Substitutions in a nanobody designed against a Tissierellia oxidoreductase

The target is an oxidoreductase from Tissierellia, or possibly one domain of it: MDYEKINEMMEKGYNCSQVVFCYFAEDYGIDKKTAMKLATPFEMGIYESKTCGALSAAYMILGLKYGSTDFDDRMKLLKKIKKLNELFDGKMKAKNCKELLSMEILEDDNMKLAEEKGLFESVCSKSIKTTIEILEELL

The starting binder is a 115-residue nanobody: QLQLVESGGGLVQAGGSMRLSCAASRNFLRFIMGWHRQAPGKQRELVAKIFGDETYYADSVKGRFTISRDNTKNTVYLQMNSLKVEDTAVYYCAAQLFGVTDIYWGQGTQVTVSS

A model of the two together, with the target as the first chain:
Amino acid sequence: MDYEKINEMMEKGYNCSQVVFCYFAEDYGIDKKTAMKLATPFEMGIYESKTCGALSAAYMILGLKYGSTDFDDRMKLLKKIKKLNELFDGKMKAKNCKELLSMEILEDDNMKLAEEKGLFESVCSKSIKTTIEILEELL
Amino acid sequence: QLQLVESGGGLVQAGGSMRLSCAASRNFLRFIMGWHRQAPGKQRELVAKIFGDETYYADSVKGRFTISRDNTKNTVYLQMNSLKVEDTAVYYCAAQLFGVTDIYWGQGTQVTVSS
């Protein structure tokens, strides 16, 4: 795992989805600028505290490698997705931002509370690294 | 509880240069960092802001002022060149978390440009 690459993206202001997606995307024919743009809307569980943005990016990377209209290829993708979900859930104990952060992030003052508690660093940074680690195994 | 402390203000002659610093109490990677100013009898106005590699400048300072950051020192800078008497104001460091309307403010530092 290239921690310098991850840190450089975070310093440039990339969100969790952008970090994970841009970490791999050029290997699959997506230029860095396009990858950054495409991954943008998945942060904060698509702004509804749903699927973790790091995990959403991982599904997109698996799609780039294994995506197809062919049935047998889609079965390979399904197996990879099931394994990703199993590994992520085993390491992180949840897949949605609501459960990972124990709050609905954009309700009330929860964004401010999460920042003050250091949850973005302790939870979201862990989700990024965990997702990249799993993808390095599955790809 | 992000804390912001400005420094570097003072008296400078018109045409001169000055650099303001804003030390943050922790990393600000998730914050839009900025400089605002308030001249006597005027409303506080945005001067410049930075997030990641993206910057913005008010038209009145574009080409003369440069915002920058040093993430290893948790510090944001405002380099002010070709200063004018109109630039005289209290300059405030600001931090705003994405999706949050509240802004963390520093105490302000006085910049006085004499003719």
């Amino acid at each position: 795992m290239d921690y310098e690459k991850i840190n450089e993206m975070m310093e440039k202001g990339y969100n969790c989805s952008q970090v994970v997606f841009c970490y791999f995307a050029e290997d699959y024919g997506i230029d860095k600028k396009t990858a950054m743009k495409l991954a943008t809307p998945f942060e904060m569980g698509i702004y509804e505290s749903k699927t973790c943005g790091a995990l959403s990016a991982a599904y997109m990377i698996l799609g780039l490698k294994y995506g197809s209209t062919d049935f047998d290829d889609r079965m390979k993708l399904l197996k990879k997705i099931k394994k990703l979900n199993e590994l992520f859930d085993g390491k992180m104990k949840a897949k949605n931002c609501k459960e990972l952060l124990s709050m609905e992030i954009l309700e009330d003052d929860n964004m401010k509370l999460a920042e003050e508690k250091g949850l973005f660093e302790s939870v979201c940074s862990k989700s990024i690294k965990t997702t990249i680690e799993i993808l390095e195994e599955l790809l | 509880q992000l804390q912001l402390v400005e420094s570097g203000g003072g008296l400078v002659q018109a045409g001169g240069s000055m650099r303001l610093s804003c030390a943050a109490s922790r990393n600000f990677l998730r914050f839009i960092m900025g400089w605002h100013r308030q001249a006597p009898g005027k409303q506080r106005e945005l001067v410049a802001k930075i997030f990641g590699d993206e910057t913005y400048y008010a038209d009145s300072v574009k080409g003369r002022f440069t915002i920058s950051r040093d993430n290893t020192k948790n510090t944001v800078y405002l380099q002010m060149n070709s200063l004018k008497v109109e630039d005289t104001a209290v300059y405030y460091c600001a931090a705003q978390l994405f999706g949050v309307t509240d802004i963390y403010w520093g105490q302000g530092t006085q910049v006085t440009v004499s003719s």

The site comprises target residues M10 to G13, E43, M44, Y47, L106 and helical positions from M111 to E121. Numbering runs sequentially along each chain and follows no antibody scheme. Nothing here is measured: all structures and effects on binding are a model's predictions.

1. Binder F31 in CDR1 rests on target E115, and binder L97 in CDR3 on target M111 and E115. Does changing F to A at position 31 and L to I at position 97 damage the interface? Yes, predicted binding suffers greatly. No reliable pose emerges; lost packing around target E115 is a plausible cause, but neither substitution is isolated.

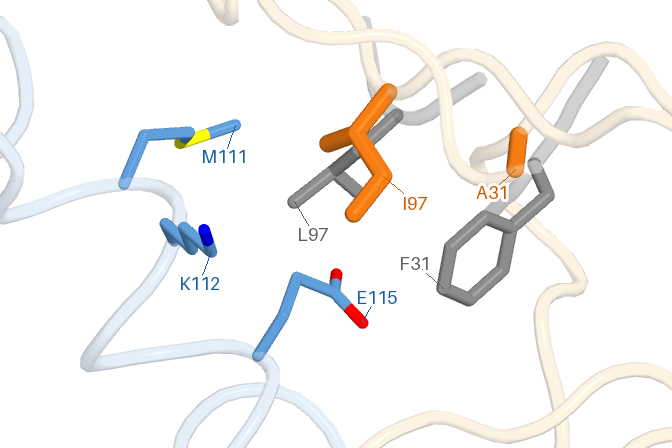
F to A at 31 and L to I at 97, with old side chains gray, new ones orange, and target M111, K112 and E115 blue. Dashes in these pictures mark polar contacts in a single prediction; the discussion ignores those that don't recur across predictions.

2. Binder F51 in CDR2 lies against target G13. Which direction does binding move with F to L at position 51? Downward, the model predicts. The candidate's placement is uncertain, but glycine leaves its backbone exposed, and a flat ring may cover that better than branched leucine.

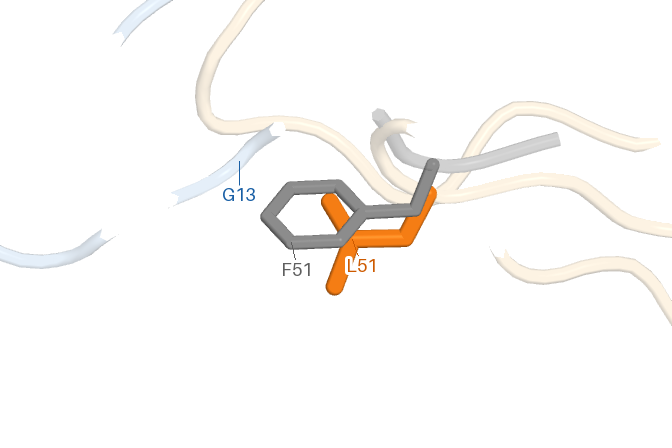
F to L at 51, beside target G13.

3. Binder R30 in CDR1 contacts target F120, while binder L97 meets target M111 and E115. Does a candidate with R to V at position 30 and L to D at position 97 bind more tightly than the start? No; computed binding is far weaker, with no dependable pose. A carboxylate near target E115 could be repelled, though valine may contribute.

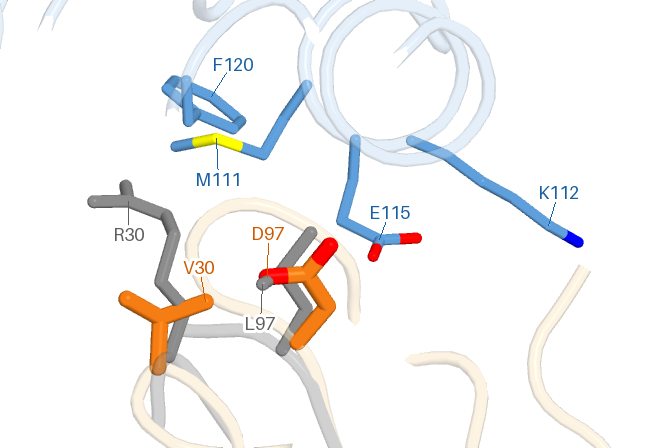
R to V at 30 and L to D at 97, laid onto the earlier pose beside target M111, E115 and F120.

4. Binder L29 leans on target E11, and binder G52 grazes target E11, K12 and G13. Would L to W at position 29 with G to Q at position 52 outcompete the start? No, it is expected to lose. Its contacts are unresolved, but either larger side chain might crowd this patch.

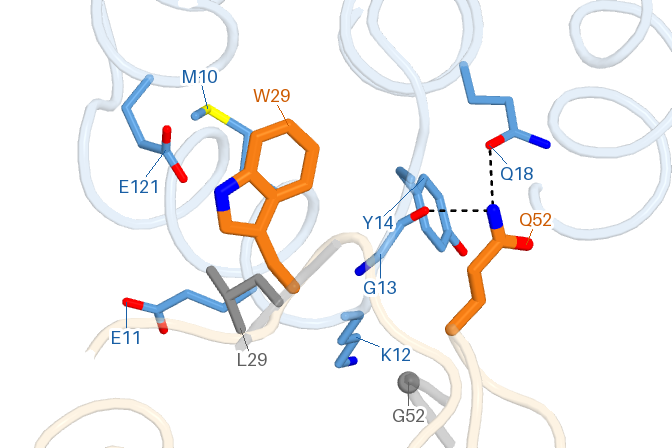
L to W at 29 and G to Q at 52, near target M10 to Y14.

5. Binder L29 and G52 thus remain beside target E11. Does L to N at position 29 with G to E at position 52 leave the target bound more firmly? No, much less firmly in the model, which settles on no pose. Losing leucine's nonpolar surface or glycine's compactness could be responsible.

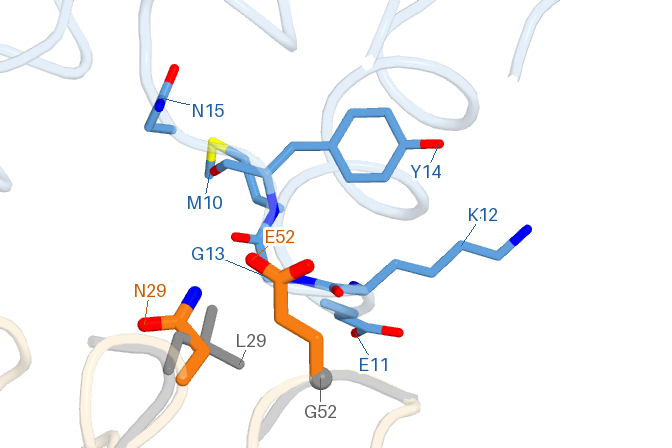
L to N at 29 and G to E at 52, laid onto the earlier pose near target M10 to N15.

6. Binder F51 covers target G13, which binder G52 only brushes. Does F to Y at position 51 with G to D at position 52 harm the interface? Yes, predicted binding suffers badly. No trustworthy structure results, though added polar groups may be costly to bury here.

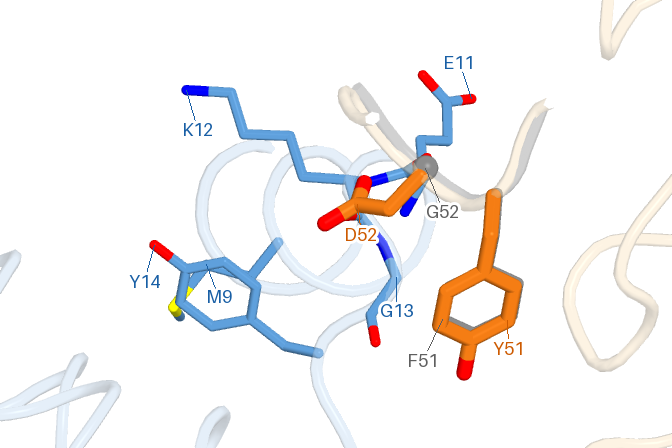
F to Y at 51 and G to D at 52, laid onto the earlier pose near target E11 to Y14.

7. Binder D53 sits against target K12, beside the contact between binder F51 and target G13. Which way does binding move with F to Y at position 51 and D to V at position 53? Downward, by prediction, and the pose is unclear. Valine removes a negative charge near lysine, but the tyrosine could equally be at fault.

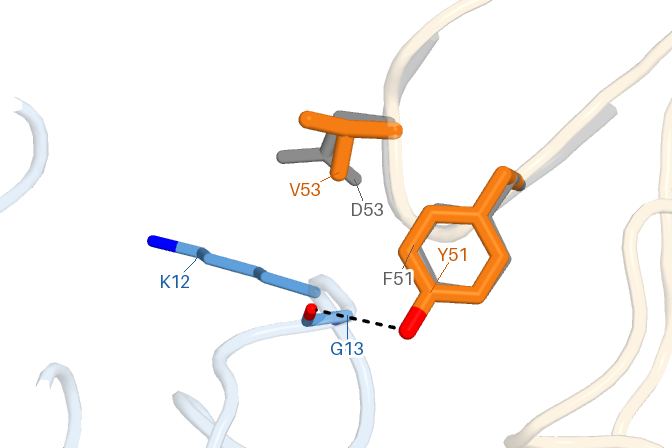
F to Y at 51 and D to V at 53, with target K12 and G13.

8. Binder V100 touches target M111, and binder F51 still covers target G13. Does F to T at position 51 with V to W at position 100 give tighter binding than the start? No; modelled binding is far weaker. With no firm pose, one can only suspect that threonine is too small or tryptophan too large.

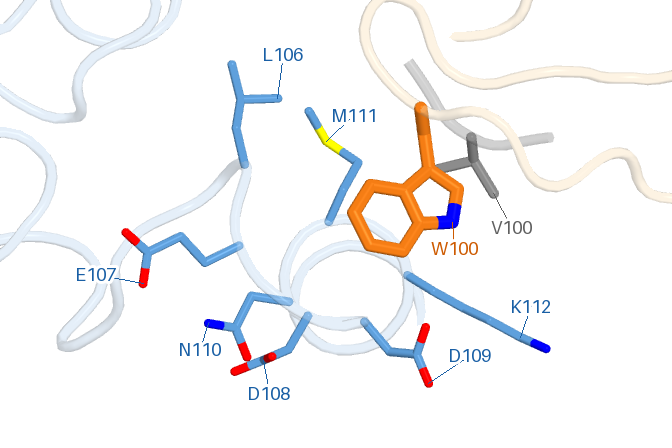
V to W at 100, near target L106 to K112.

9. Binder R26 forms a salt bridge with target E115, and binder R30 rests on target F120. Would R to H at position 26 with R to L at position 30 outcompete the start? Plausibly not; they are predicted to be evenly matched, so the start stays. Binder H26 hydrogen-bonds to target E115, binder L30 keeps the contact with target F120, and binder V100 now also meets target K112. Each replacement seems to preserve its arginine's role.

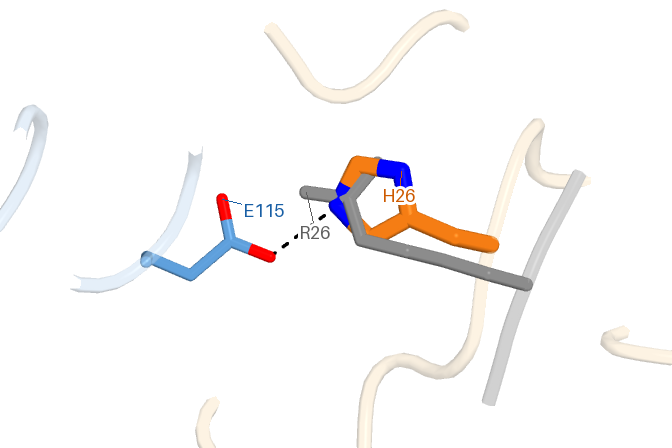
R to H at 26, with target E115.

10. Binder Y104 lies against target K112, and binder R30 against target F120. Does R to Q at position 30 with Y to F at position 104 hold the target more firmly? No, less firmly by computation, with no clear placement. Polar glutamine may suit the target's aromatic ring poorly, but the substitutions cannot be separated.

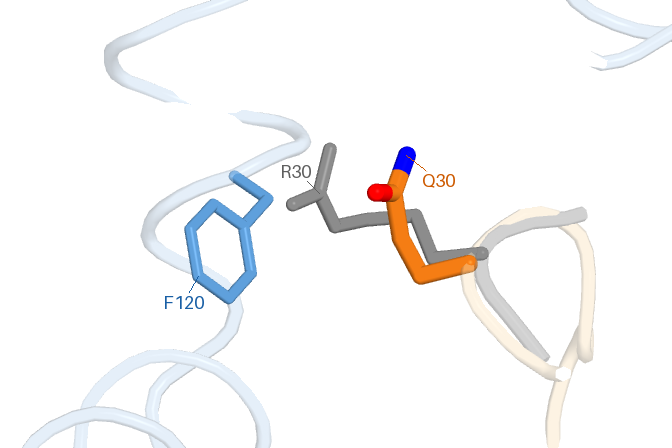
R to Q at 30, with target F120.

11. Does R to M at position 30, the binder's contact with target F120, damage the interface? No, predicted binding holds, and the start remains the best design so far. Methionine meets the same ring, suggesting that this contact depends more on arginine's hydrocarbon stem than on its charge.

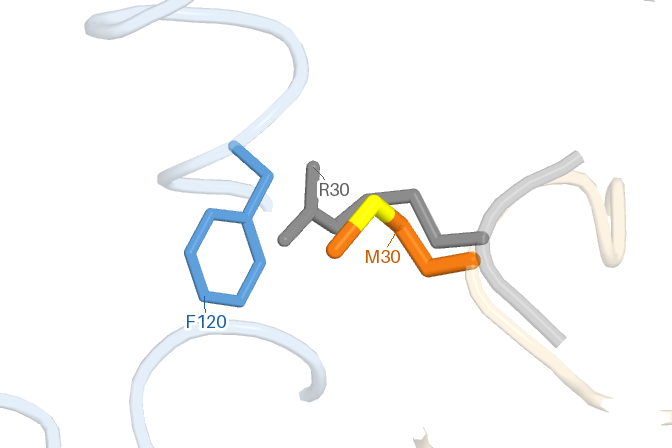
R to M at 30, with target F120.

12. Binder Y56 in CDR2 and G99 in CDR3 have no lasting contact with the target. Which direction does binding move with Y to D at position 56 and G to Y at position 99? Upward, the model predicts, and this becomes the best design so far. Binder Y99 hydrogen-bonds to target E43 and nestles against target M44, Y47 and L106. Binder D56 makes no consistent contact, and binder N27 loses its hydrogen bond to target E121. A ring covering nonpolar surface while also satisfying a polar partner could explain the gain, although neither substitution is tested alone.

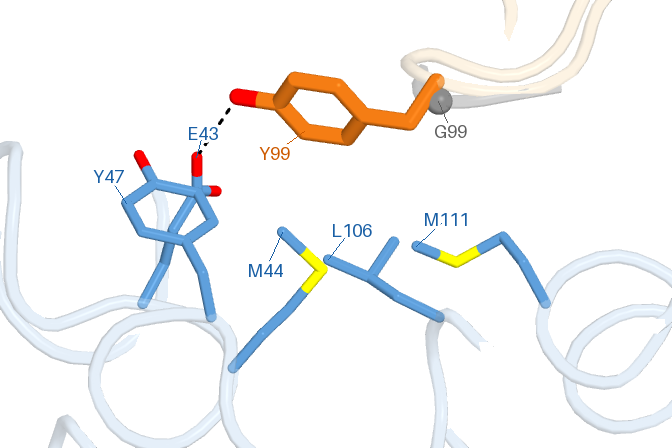
G to Y at 99, among target E43, M44, Y47, L106 and M111.

13. In this design, binder R30 contacts target F120, hydrogen-bonds to its backbone and forms a salt bridge with target E121; binder G52 skims target E11 to G13. Does R to F at position 30 with G to R at position 52 bind more tightly? No; predicted binding is weaker, and neither is kept. Binder F30 touches target F120 and E121 without those polar bonds. Binder R52 lies along target E11 to G13 and hydrogen-bonds to the backbone of target M10 and G13. Binder D102 gains packing against target K112, but binder F51 leaves target G13. The losses may outweigh the additions.

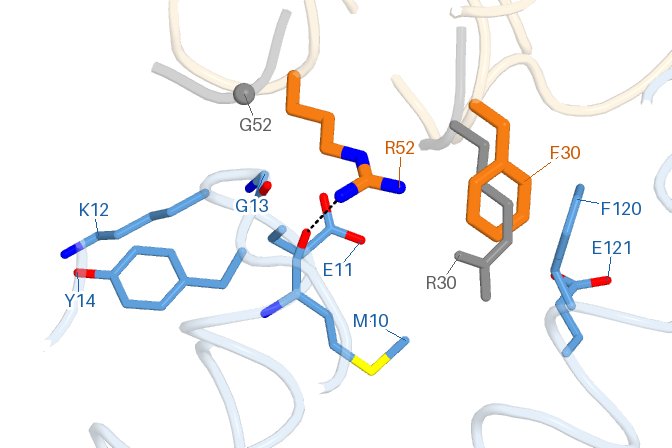
R to F at 30 and G to R at 52, with target M10 to Y14, F120 and E121.

14. Binder T101 has no stable target contact, while binder Y104 rests on target K112 and hydrogen-bonds to target E116. Would T to P at position 101 with Y to D at position 104 outcompete the best design so far? Yes, it is predicted to, and both substitutions carry forward. Neither new residue consistently touches the target, and binder Y99 trades target Y47 for M111. These contacts do not explain the gain; proline might stiffen CDR3, or aspartate might attract target K112 from a distance.

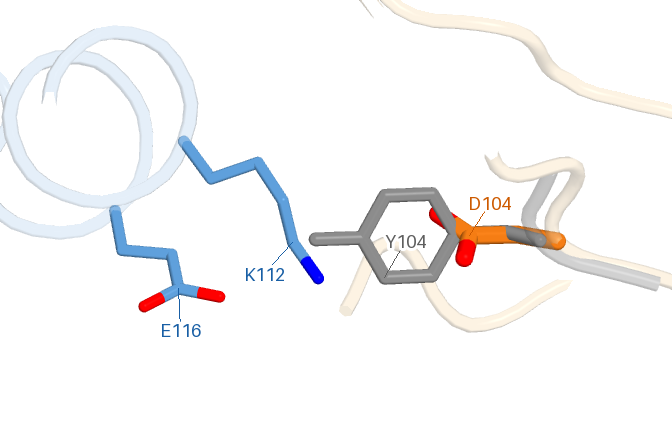
Y to D at 104, with target K112 and E116.

15. Binder L97 now contacts target M111, K112 and E115, and binder R30 rests on target F120. Does R to F at position 30 with L to S at position 97 leave the target bound more firmly? No, far less firmly by prediction, so both are dropped. The pose is undetermined, but small, polar serine probably cannot replace leucine's packing, and phenylalanine may add to the cost.

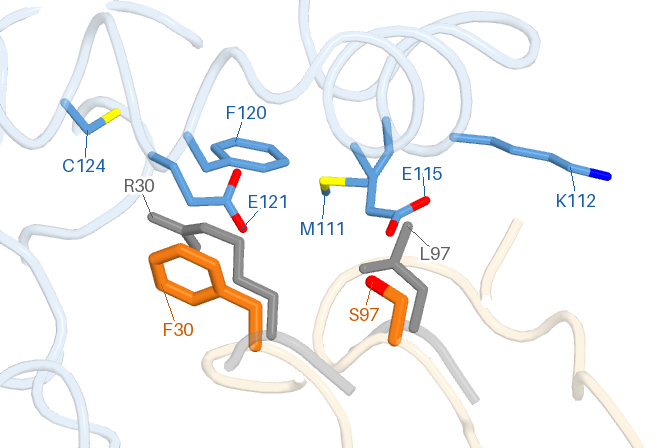
R to F at 30 and L to S at 97, with target M111, K112, E115 and F120.

16. Binder F98, against target M44 at the start, now only grazes target M111. Does F to L at position 98 damage the interface? No, it is predicted to benefit binding, and it is kept. Leucine touches that methionine just as lightly, so the contacts leave the gain unexplained.

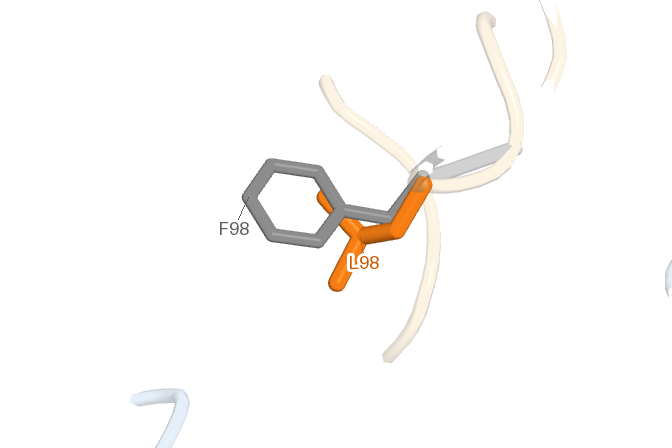
F to L at 98, with no target residue close enough to be drawn.

The best design overall is candidate 16: QLQLVESGGGLVQAGGSMRLSCAASRNFLRFIMGWHRQAPGKQRELVAKIFGDETDYADSVKGRFTISRDNTKNTVYLQMNSLKVEDTAVYYCAAQLLYVPDIDWGQGTQVTVSS

It carries D56, L98, Y99, P101 and D104 and is predicted to bind far better than the start, with moderate confidence in the modelled interface.

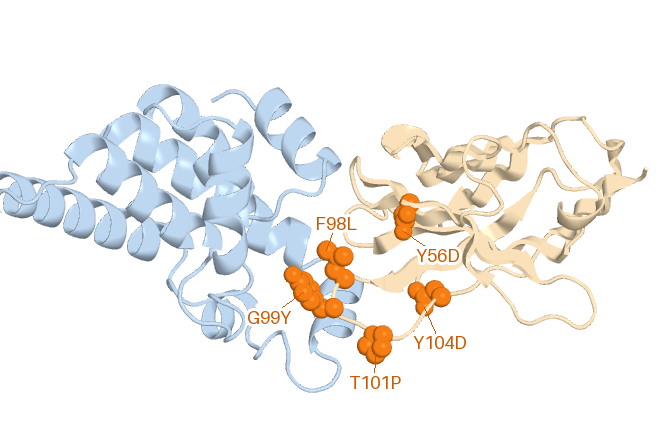
The final complex, with the target pale blue, the binder pale orange and side chains that differ from the start as orange spheres.

The predictions favor a binder whose CDR3 covers the target's nonpolar surface. That means tyrosine at 99 reaching target E43, M44, Y47, L106 and M111, leucine at 97 and valine at 100 against target M111 and K112, and aspartate at 102 pairing with target K112. They also prefer leucine to phenylalanine at 98. Binder D56, Y99, P101 and D104 arrive in pairs, so their individual worth is uncertain.

In CDR1, the favored designs offer target E115 a polar partner at 26 and phenylalanine at 31. Against target F120, position 30 accepts arginine, methionine or, alongside histidine at 26, leucine. Around target E11 to G13, they retain binder L29, F51, G52 and D53, with framework R69 hydrogen-bonding to the backbone of target E11.

The predictions argue against replacing binder F51, G52 or L97: every candidate that does so fares worse, although only position 51 is tested alone.